The target is a DUF736 domain-containing protein from Alphaproteobacteria.

Target sequence: MIRIGEFREHGDGYSGRLEMLGLRAAVLILPATRSDVRNAPDFRVHAGETADGPEIGAAWKRTGERAGAYLAVVVDDPQLPRAIRANLFRPTIEGQPHLLFWQRNRRRRETEQQ

Starting nanobody, numbered sequentially along the chain: QVQLVESGGGVVQPGRSLRLSCAASGSVGSIYYMGWYRQAPGKQRELVASIYVSDGPTNYADSVKGRFTISRDNSKNTMYLQMNSLKPEDTAVYYCYARQVYEDSDGDPDLNLYWGQGTQVTVSS

In silico complex, binder last:
């Protein structure tokens, strides 16, 4: 697994950084407002350290058999050449940060017609 | 597929107003977020305003707060940008933009991004 960031709990969300080749940015992950849209994100991802930064992505609560609860994170913004897909896992050792691990795109994104 | 169709750009004098529209069509049911970006010559594209589809928090760039208002007509899947008190520095191509949630073949949620073609706004005497 390739680590591309680390986060700590901040209110009901997470505050941290992305650290990738050519990209180092502060990121804030905030709970999403309620939505009637099916599968609407559980969290919104903002650039910067405050909610005033532009929304650059989204996250969803997931449960893995081995990992337990984690977040599936997508960062996809017009200023990025490609989307970033990653999982945010809880630390196994109390007091350590949550780690964001890059996911190689394993699937062609299905484009639904009609 | 979602299509975004923009209208309302033009040439206006400083201090005047314009209203941009962005109509979304196609498989629109899982669009959860829409907004406007702009790009002036020699500058990076910047977020101007955004709105969430359901209960609609809005966000604005500092440079347009108090002058621009984003809104959405849920029944028409149409977003608007009311631009008041226009200044020469508002001159740019304005792009409508939408994020759509979908599920990939494994059932994992993911995002599609859609852009309009862009519409020119020119503020000059």
């Amino acid at each position: 697994m390739i680590r591309i960031g680390e986060f700590r709990e901040h209110g009901d969300g997470y505050s941290g950084r992305l650290e990738m080749l050519g990209l180092r940015a502060a990121v804030l992950i905030l709970p999403a407002t309620r939505s009637d849209v099916r599968n609407a994100p559980d969290f919104r991802v903002h650039a910067g350290e405050t909610a005033d930064g532009p929304e650059i992505g989204a996250a969803w609560k997931r449960t893995g058999e081995r990992a337990g609860a984690y977040l599936a994170v997508v960062v996809d913004d017009p200023q990025l050449p490609r989307a970033i897909r990653a999982n945010l896992f809880r630390p196994t050792i109390e007091g350590q940060p949550h780690l964001l691990f890059w996911q190689r795109n394993r699937r062609r994104r299905e484009t639904e017609q009609q | 597929q979602v299509q975004l169709v923009e209208s309302g750009g033009g040439v206006v004098q400083p201090g005047r107003s314009l209203r941009l529209s962005c109509a979304a069509s196609g498989s629109v049911g899982s669009i959860y977020y829409m907004g406007w970006y702009r790009q002036a010559p020699g500058k990076q594209r910047e977020l101007v305003a955004s709105i969430y589809v359901s209960d609609g928090p809005t966000n604005y760039a500092d440079s347009v707060k108090g002058r621009f208002t984003i809104s959405r007509d849920n029944s028409k899947n149409t977003m608007y940008l009311q631009m008041n008190s226009l200044k020469p520095e508002d001159t740019a191509v304005y792009y409508c933009y939408a994020r759509q949630v979908y599920e990939d073949s494994d059932g994992d949620p993911d995002l599609n991004l859609y852009w309009g073609q862009g519409t020119q706004v020119t503020v000059s005497s």

All structures and binding effects here are computed, not measured.

At first pass, trial 1, combining Tyr52→Phe in the binder's CDR2 with Arg99→Lys and Leu113→Thr in CDR3, seems to hurt predicted binding. Phe52 still lies against target Arg44 and Glu55 but lacks the hydroxyl that hydrogen-bonded to them. Lys99 gives up arginine's salt bridges to target Glu55 and Asp77 for a hydrogen bond to the Asp76 backbone. Thr113 also bonds to Asp76, but loses leucine's packing along target Asp76 to Pro78. No single cause is isolated, and the starting design remains the parent.

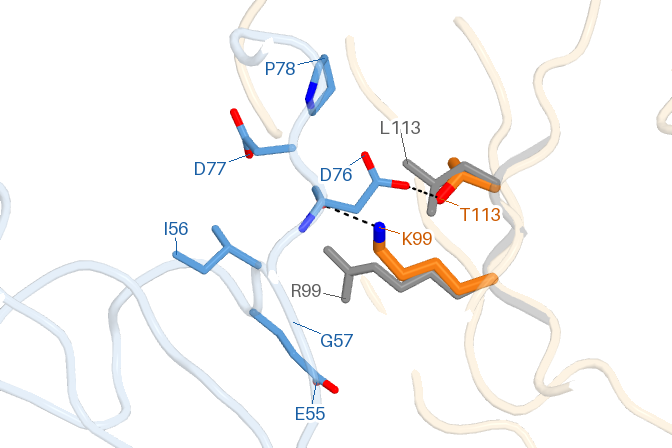
Arg99→Lys and Leu113→Thr near target Glu55 and Asp76 to Pro78, with old side chains gray, new ones orange and target residues blue. Each close-up shows one of several predicted models, with close polar atoms joined by dashes; the text goes by what most predictions agree on, which may be fewer bonds.

Trial 2, with Gly29→Leu and Tyr32→Arg in CDR1 and Pro109→Leu in CDR3, probably brings a large loss in predicted affinity. The variant has no reliable pose, so its contacts are unknown. In the parent, Gly29 grazes target Val37, while Tyr32 and Pro109 rest on target Pro41 and Trp60. Removing these ring-to-ring contacts may be costly.

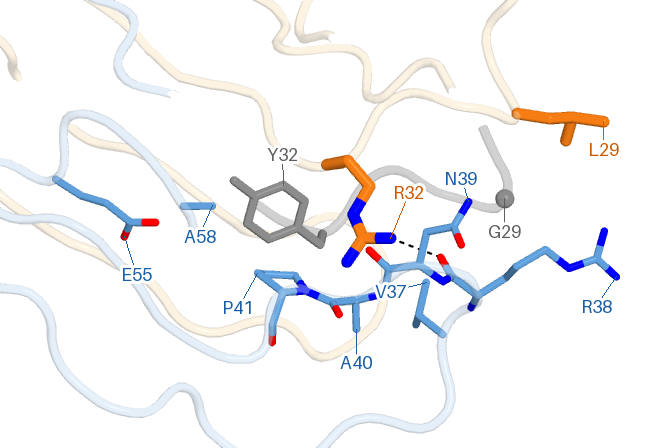
Tyr32→Arg and Gly29→Leu near target Val37, Pro41 and Glu55.

Trial 3 changes CDR3 by Tyr102→Ile and Asp110→Tyr, and the computed outcome is essentially no change. Position 102, previously without a steady contact, now touches target Arg108. Tyr110 trades the salt bridge with target Arg85 for packing on Val74, Ala83 and Arg85, while binder Asp104 takes over the charge pairing. The exchanges may balance, and the parent is kept.

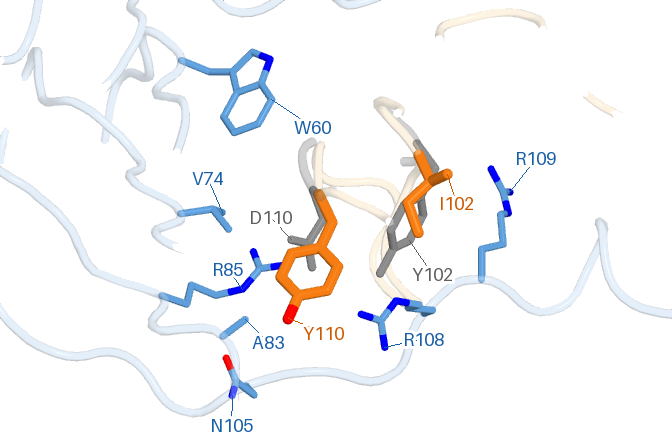
Asp110→Tyr and Tyr102→Ile near target Val74, Ala83, Arg85 and Arg108.

The trial 4 variant, Tyr97→Asn with Pro109→Arg in CDR3, is predicted to be less able to bind. The new arginine keeps contact with target Trp60 and hydrogen-bonds to Asn39, but the small, polar Asn97 no longer covers target Pro78. Binder Tyr37 and Arg99 also lose their bonds to target Asp77, suggesting that this edge of the interface loosens.

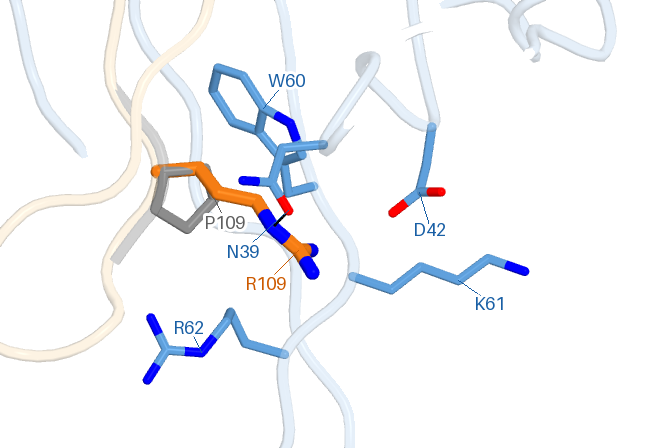
Pro109→Arg near target Asn39, Trp60 and Arg62.

In trial 5, the modelled affinity of Asp106→Val with Gly107→Ser comes out behind the parent's. These CDR3 positions had no lasting contacts and now reach target Arg108 and Arg109. However, binder Asp108 and Arg99 lose their salt bridges to target Arg62 and Asp77. Replacing a flexible glycine and an acid beside this arginine-rich tail may shift the loop unfavorably.

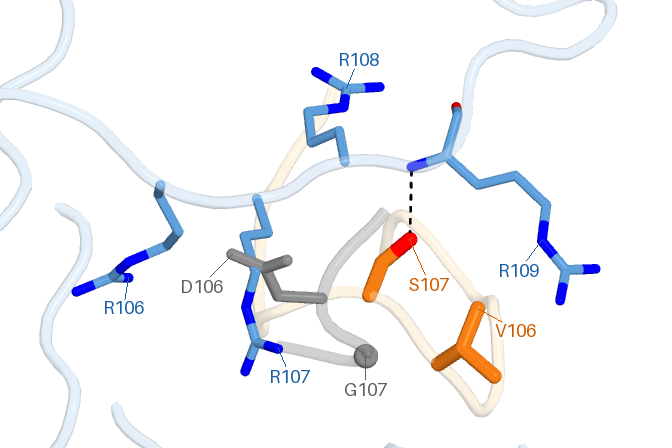
Gly107→Ser and Asp106→Val near target Arg106 to Arg109.

Under Arg99→Lys and Val101→Ala, both in CDR3, predicted binding in trial 6 is improved. Lys99 keeps the salt bridge and backbone hydrogen bond to target Glu55, though not the contacts with Ile56 and Asp77. Ala101 retains target Asn39 but leaves Pro41 and Trp60. Meanwhile, binder Pro109 gains packing on target Arg62 and Ala72, so the smaller side chains may let the loop settle differently. Both mutations enter the parent.

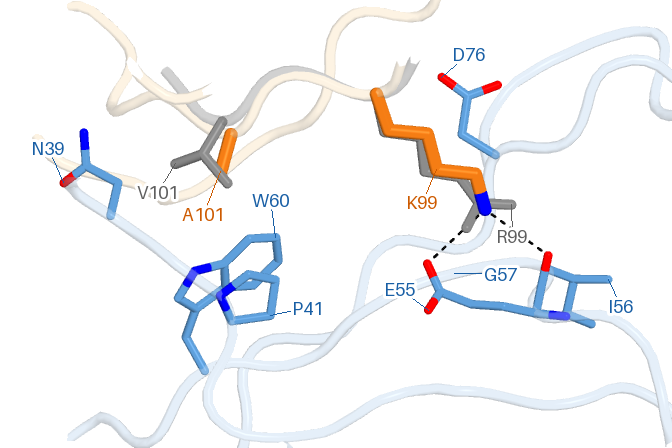
Arg99→Lys and Val101→Ala near target Asn39, Pro41, Glu55 and Trp60.

A first look at trial 7, Tyr33→Arg in CDR1 with Pro109→Val in CDR3, suggests severe harm to predicted binding. Arg33 adds a salt bridge to target Glu55, against which the tyrosine packed, but binder Tyr32 and Lys99 lose their bonds to that residue. The new charge may simply displace existing partners. Val109 keeps only target Trp60, forfeiting proline's packing on Arg62 and Ala72 and its backbone hydrogen bond to Arg106.

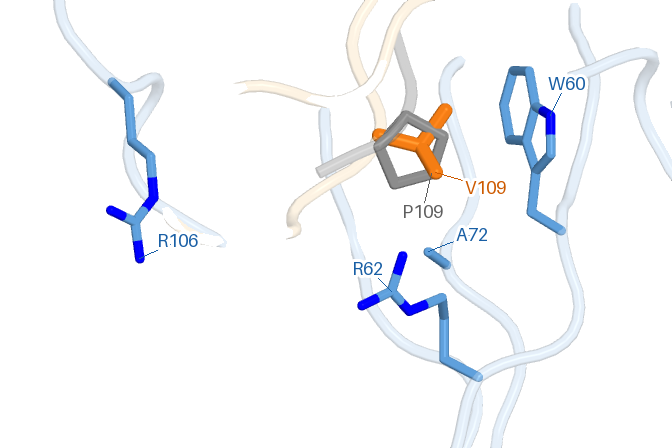
Pro109→Val near target Trp60, Arg62, Ala72 and Arg106.

For trial 8, Ser30→Tyr in CDR1 with Ala101→Gln in CDR3, the prediction is a probable loss in affinity. Tyr30 packs on target Val37, which serine only brushed, and Gln101 contacts target Pro41 instead of Asn39. Binder Tyr32 loses Pro41, and binder Ser54 separates from target Ser35. The added bulk may crowd this target loop.

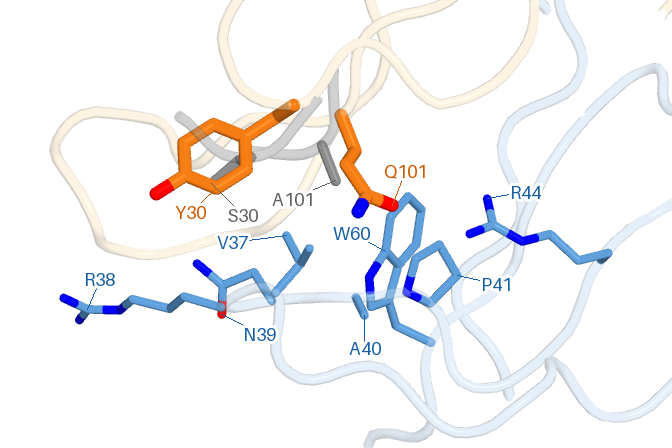
Ala101→Gln and Ser30→Tyr near target Val37, Asn39 and Pro41.

Trial 9 introduces Tyr32→Asp in CDR1 and Asp110→Gly in CDR3, and the computed result is a steep decline. Asp32 pairs with target Arg44 but abandons tyrosine's packing on Pro41 and hydrogen bond to Glu55. Gly110 has no side chain to pack or pair with target Arg85. Since trial 3 tolerates tyrosine there, side-chain contact may matter more than charge at position 110.

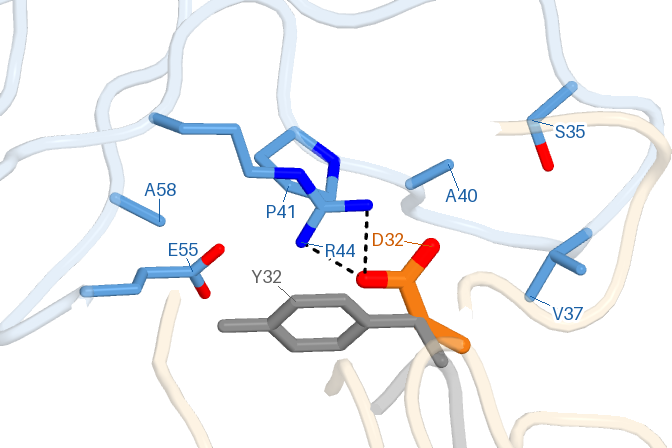
Tyr32→Asp near target Pro41, Arg44 and Glu55.

With Lys99→Phe and Leu113→Ile in CDR3, the trial 10 binder is expected to bind less well. Phe99 lies along target Glu55 to Gly57 but cannot supply lysine's salt bridge or hydrogen bond, probably a poor exchange beside an acidic residue. Ile113, branched closer to the backbone than leucine, keeps target Asp76 but loses Asp77.

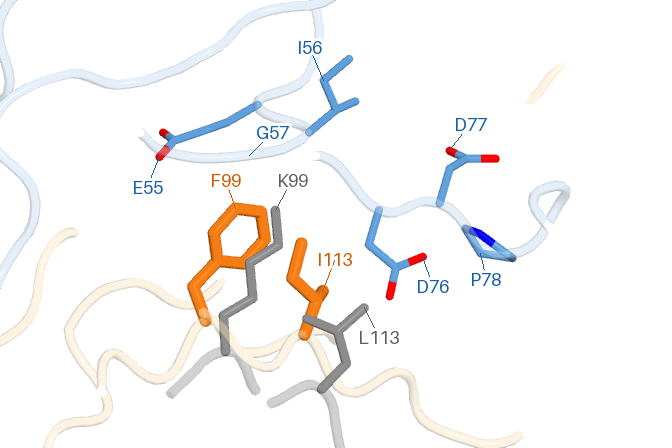
Lys99→Phe and Leu113→Ile near target Glu55 to Gly57, Asp76 and Asp77.

In trial 11, the predicted affinity of the CDR1 pair Tyr32→Gly and Tyr33→Ile falls far behind the parent's. Gly32 holds neither of tyrosine's contacts, with target Pro41 and Glu55, although Ile33 still touches Glu55. Binder Ser54 and Asp110 also lose packing on target Ser35 and Arg85. The aromatic rings may help seat the whole binder.

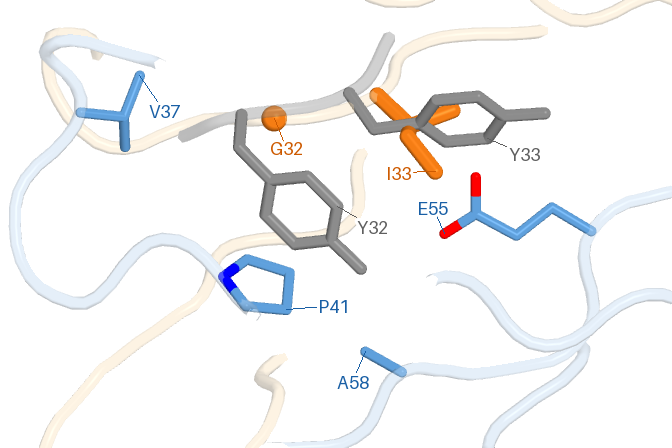
Tyr32→Gly and Tyr33→Ile near target Pro41, Glu55 and Ala58.

Under Tyr33→Ala in CDR1 and Lys99→Glu in CDR3, modelled binding in trial 12 is greatly impaired. No dependable pose emerges, so any explanation rests on the parent, where both positions contact target Glu55. Alanine would remove most of the packing surface, and glutamate would turn a salt bridge into repulsion.

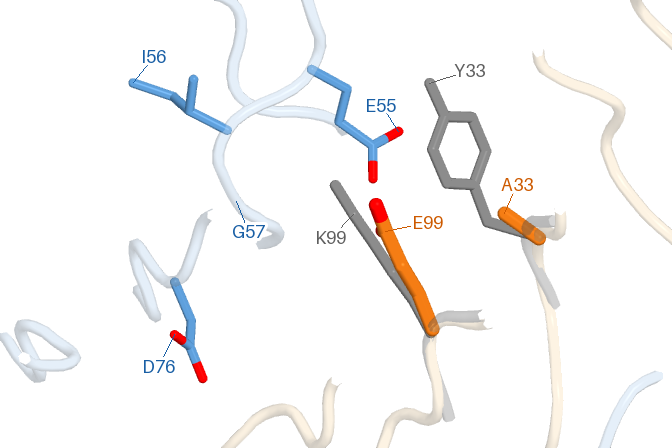
Lys99→Glu and Tyr33→Ala, overlaid on the parent's pose, near target Glu55 and Asp76.

On first inspection, trial 13, with Gly29→Ser in CDR1, Tyr52→Phe in CDR2 and Asp108→Glu in CDR3, seems to help predicted binding. Ser29 comes into light contact with target Val37 and Arg38. Phe52 loses the hydrogen bond to target Glu55 but extends its packing from Arg44 and Glu55 to His46. Glu108 stays against target Arg106 without aspartate's salt bridge to Arg62. Phe52 also appears in the weaker trial 1, so its value may depend on context. All three mutations join the parent.

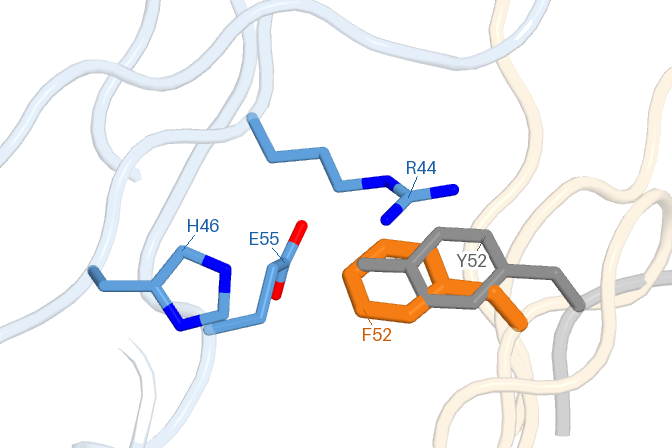
Tyr52→Phe near target Arg44, His46 and Glu55.

Trial 14, Ser30→Thr in CDR1 with the CDR3 reversion Glu108→Asp, probably lowers affinity according to the model. Thr30 packs on target Arg38, which serine only skimmed, and Asp108 regains the salt bridge to target Arg62 while leaving Arg106. Elsewhere, binder Phe52, Asp55 and Leu113 lose contacts with target His46, Arg44 and Pro78, respectively. These distant losses may outweigh the local gains.

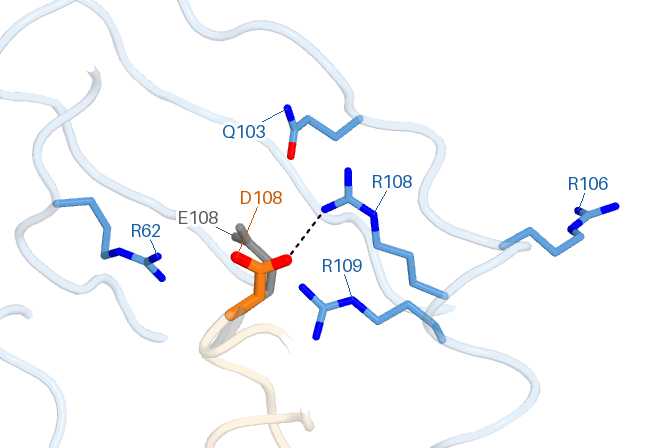
Glu108→Asp near target Arg62 and Arg106.

Trial 15 alters CDR3 by Tyr102→Glu and Glu103→Gln, with no appreciable change in predicted binding. Glu102 drops tyrosine's hydrogen bond to target Arg108 and only brushes Asn39. Gln103 bonds through its backbone to target Arg109 and gives up the salt bridge with Arg62, which passes to binder Glu108. Nearby acids thus appear able to substitute for one another. The parent is unchanged.

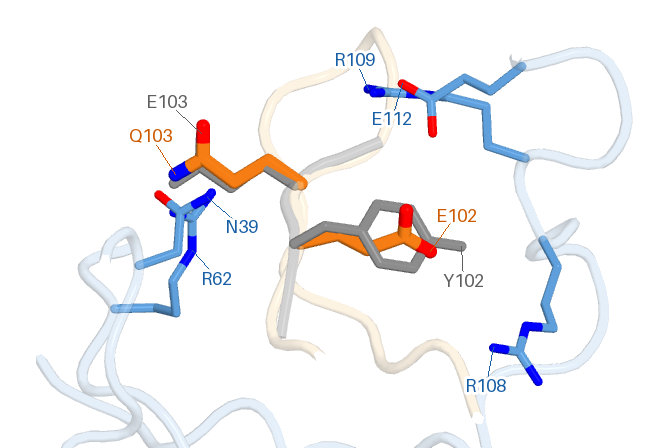
Tyr102→Glu and Glu103→Gln near target Asn39, Arg62, Arg108 and Arg109.

The trial 16 variant, Glu103→Ile with Leu111→Ile in CDR3, is predicted to be better able to bind. Ile103 packs on target Asn39, and binder Glu108 again inherits the salt bridge to target Arg62. Ile111 keeps target Trp60 and Val74 while exchanging Ala58 for Gly57. The gain may come from adding nonpolar contact without leaving Arg62 unpaired, though neither mutation is tested alone. Both are retained.

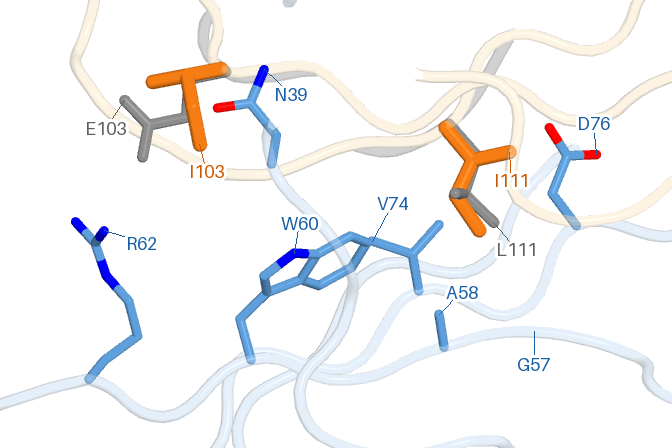
Leu111→Ile and Glu103→Ile near target Asn39, Gly57, Trp60, Arg62 and Val74.

This variant is the best overall, with a confidently modelled interface and far better predicted binding than the starting design. It carries Gly29→Ser, Tyr52→Phe, Arg99→Lys, Val101→Ala, Glu103→Ile, Asp108→Glu and Leu111→Ile.

Final nanobody: QVQLVESGGGVVQPGRSLRLSCAASGSVSSIYYMGWYRQAPGKQRELVASIFVSDGPTNYADSVKGRFTISRDNSKNTMYLQMNSLKPEDTAVYYCYAKQAYIDSDGEPDINLYWGQGTQVTVSS

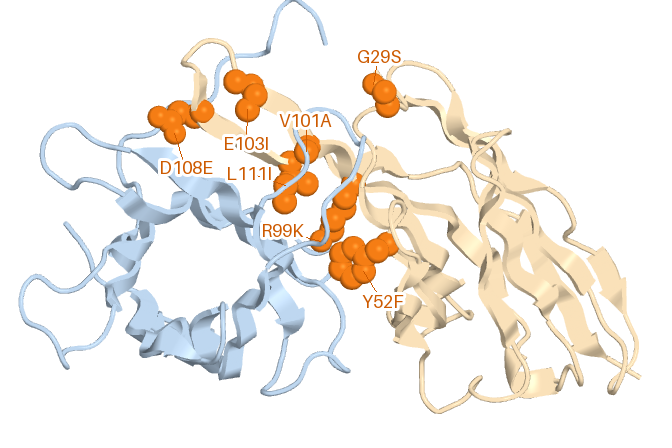
The final complex, with the target pale blue, the binder pale orange and side chains that differ from the start as orange spheres.

Because mutations are always combined, preferences at single positions are inferences. The predictions favor a binder that surrounds target Glu55 with tyrosines at 32 and 33 and a positive side chain, lysine in the best design, at 99. Tyr32 also covers target Pro41, and an aromatic ring at 52 lies against target Arg44 and His46. The nonpolar strand surface around target Trp60, Ala72 and Val74 suits Pro109 and an aliphatic residue at 111, while binder Tyr37, Leu113 and Trp115 cover target Pro78. Binder acids at 55, 108 and 110 meet target Arg44, Arg62 and Arg85, although tyrosine is tolerated at 110 and position 102 accepts varied side chains. Beside target Arg38 and Asn39, small residues at 29, 30 and 101 and isoleucine at 103 fit best.

The predictions disfavor replacing Tyr32, Tyr33, Pro109 or Leu113, removing the positive charge at 99, enlarging 30 or 101, and stripping the side chain from 110. A new salt bridge or hydrogen bond is not expected to help if it displaces the contacts already holding the binder in place.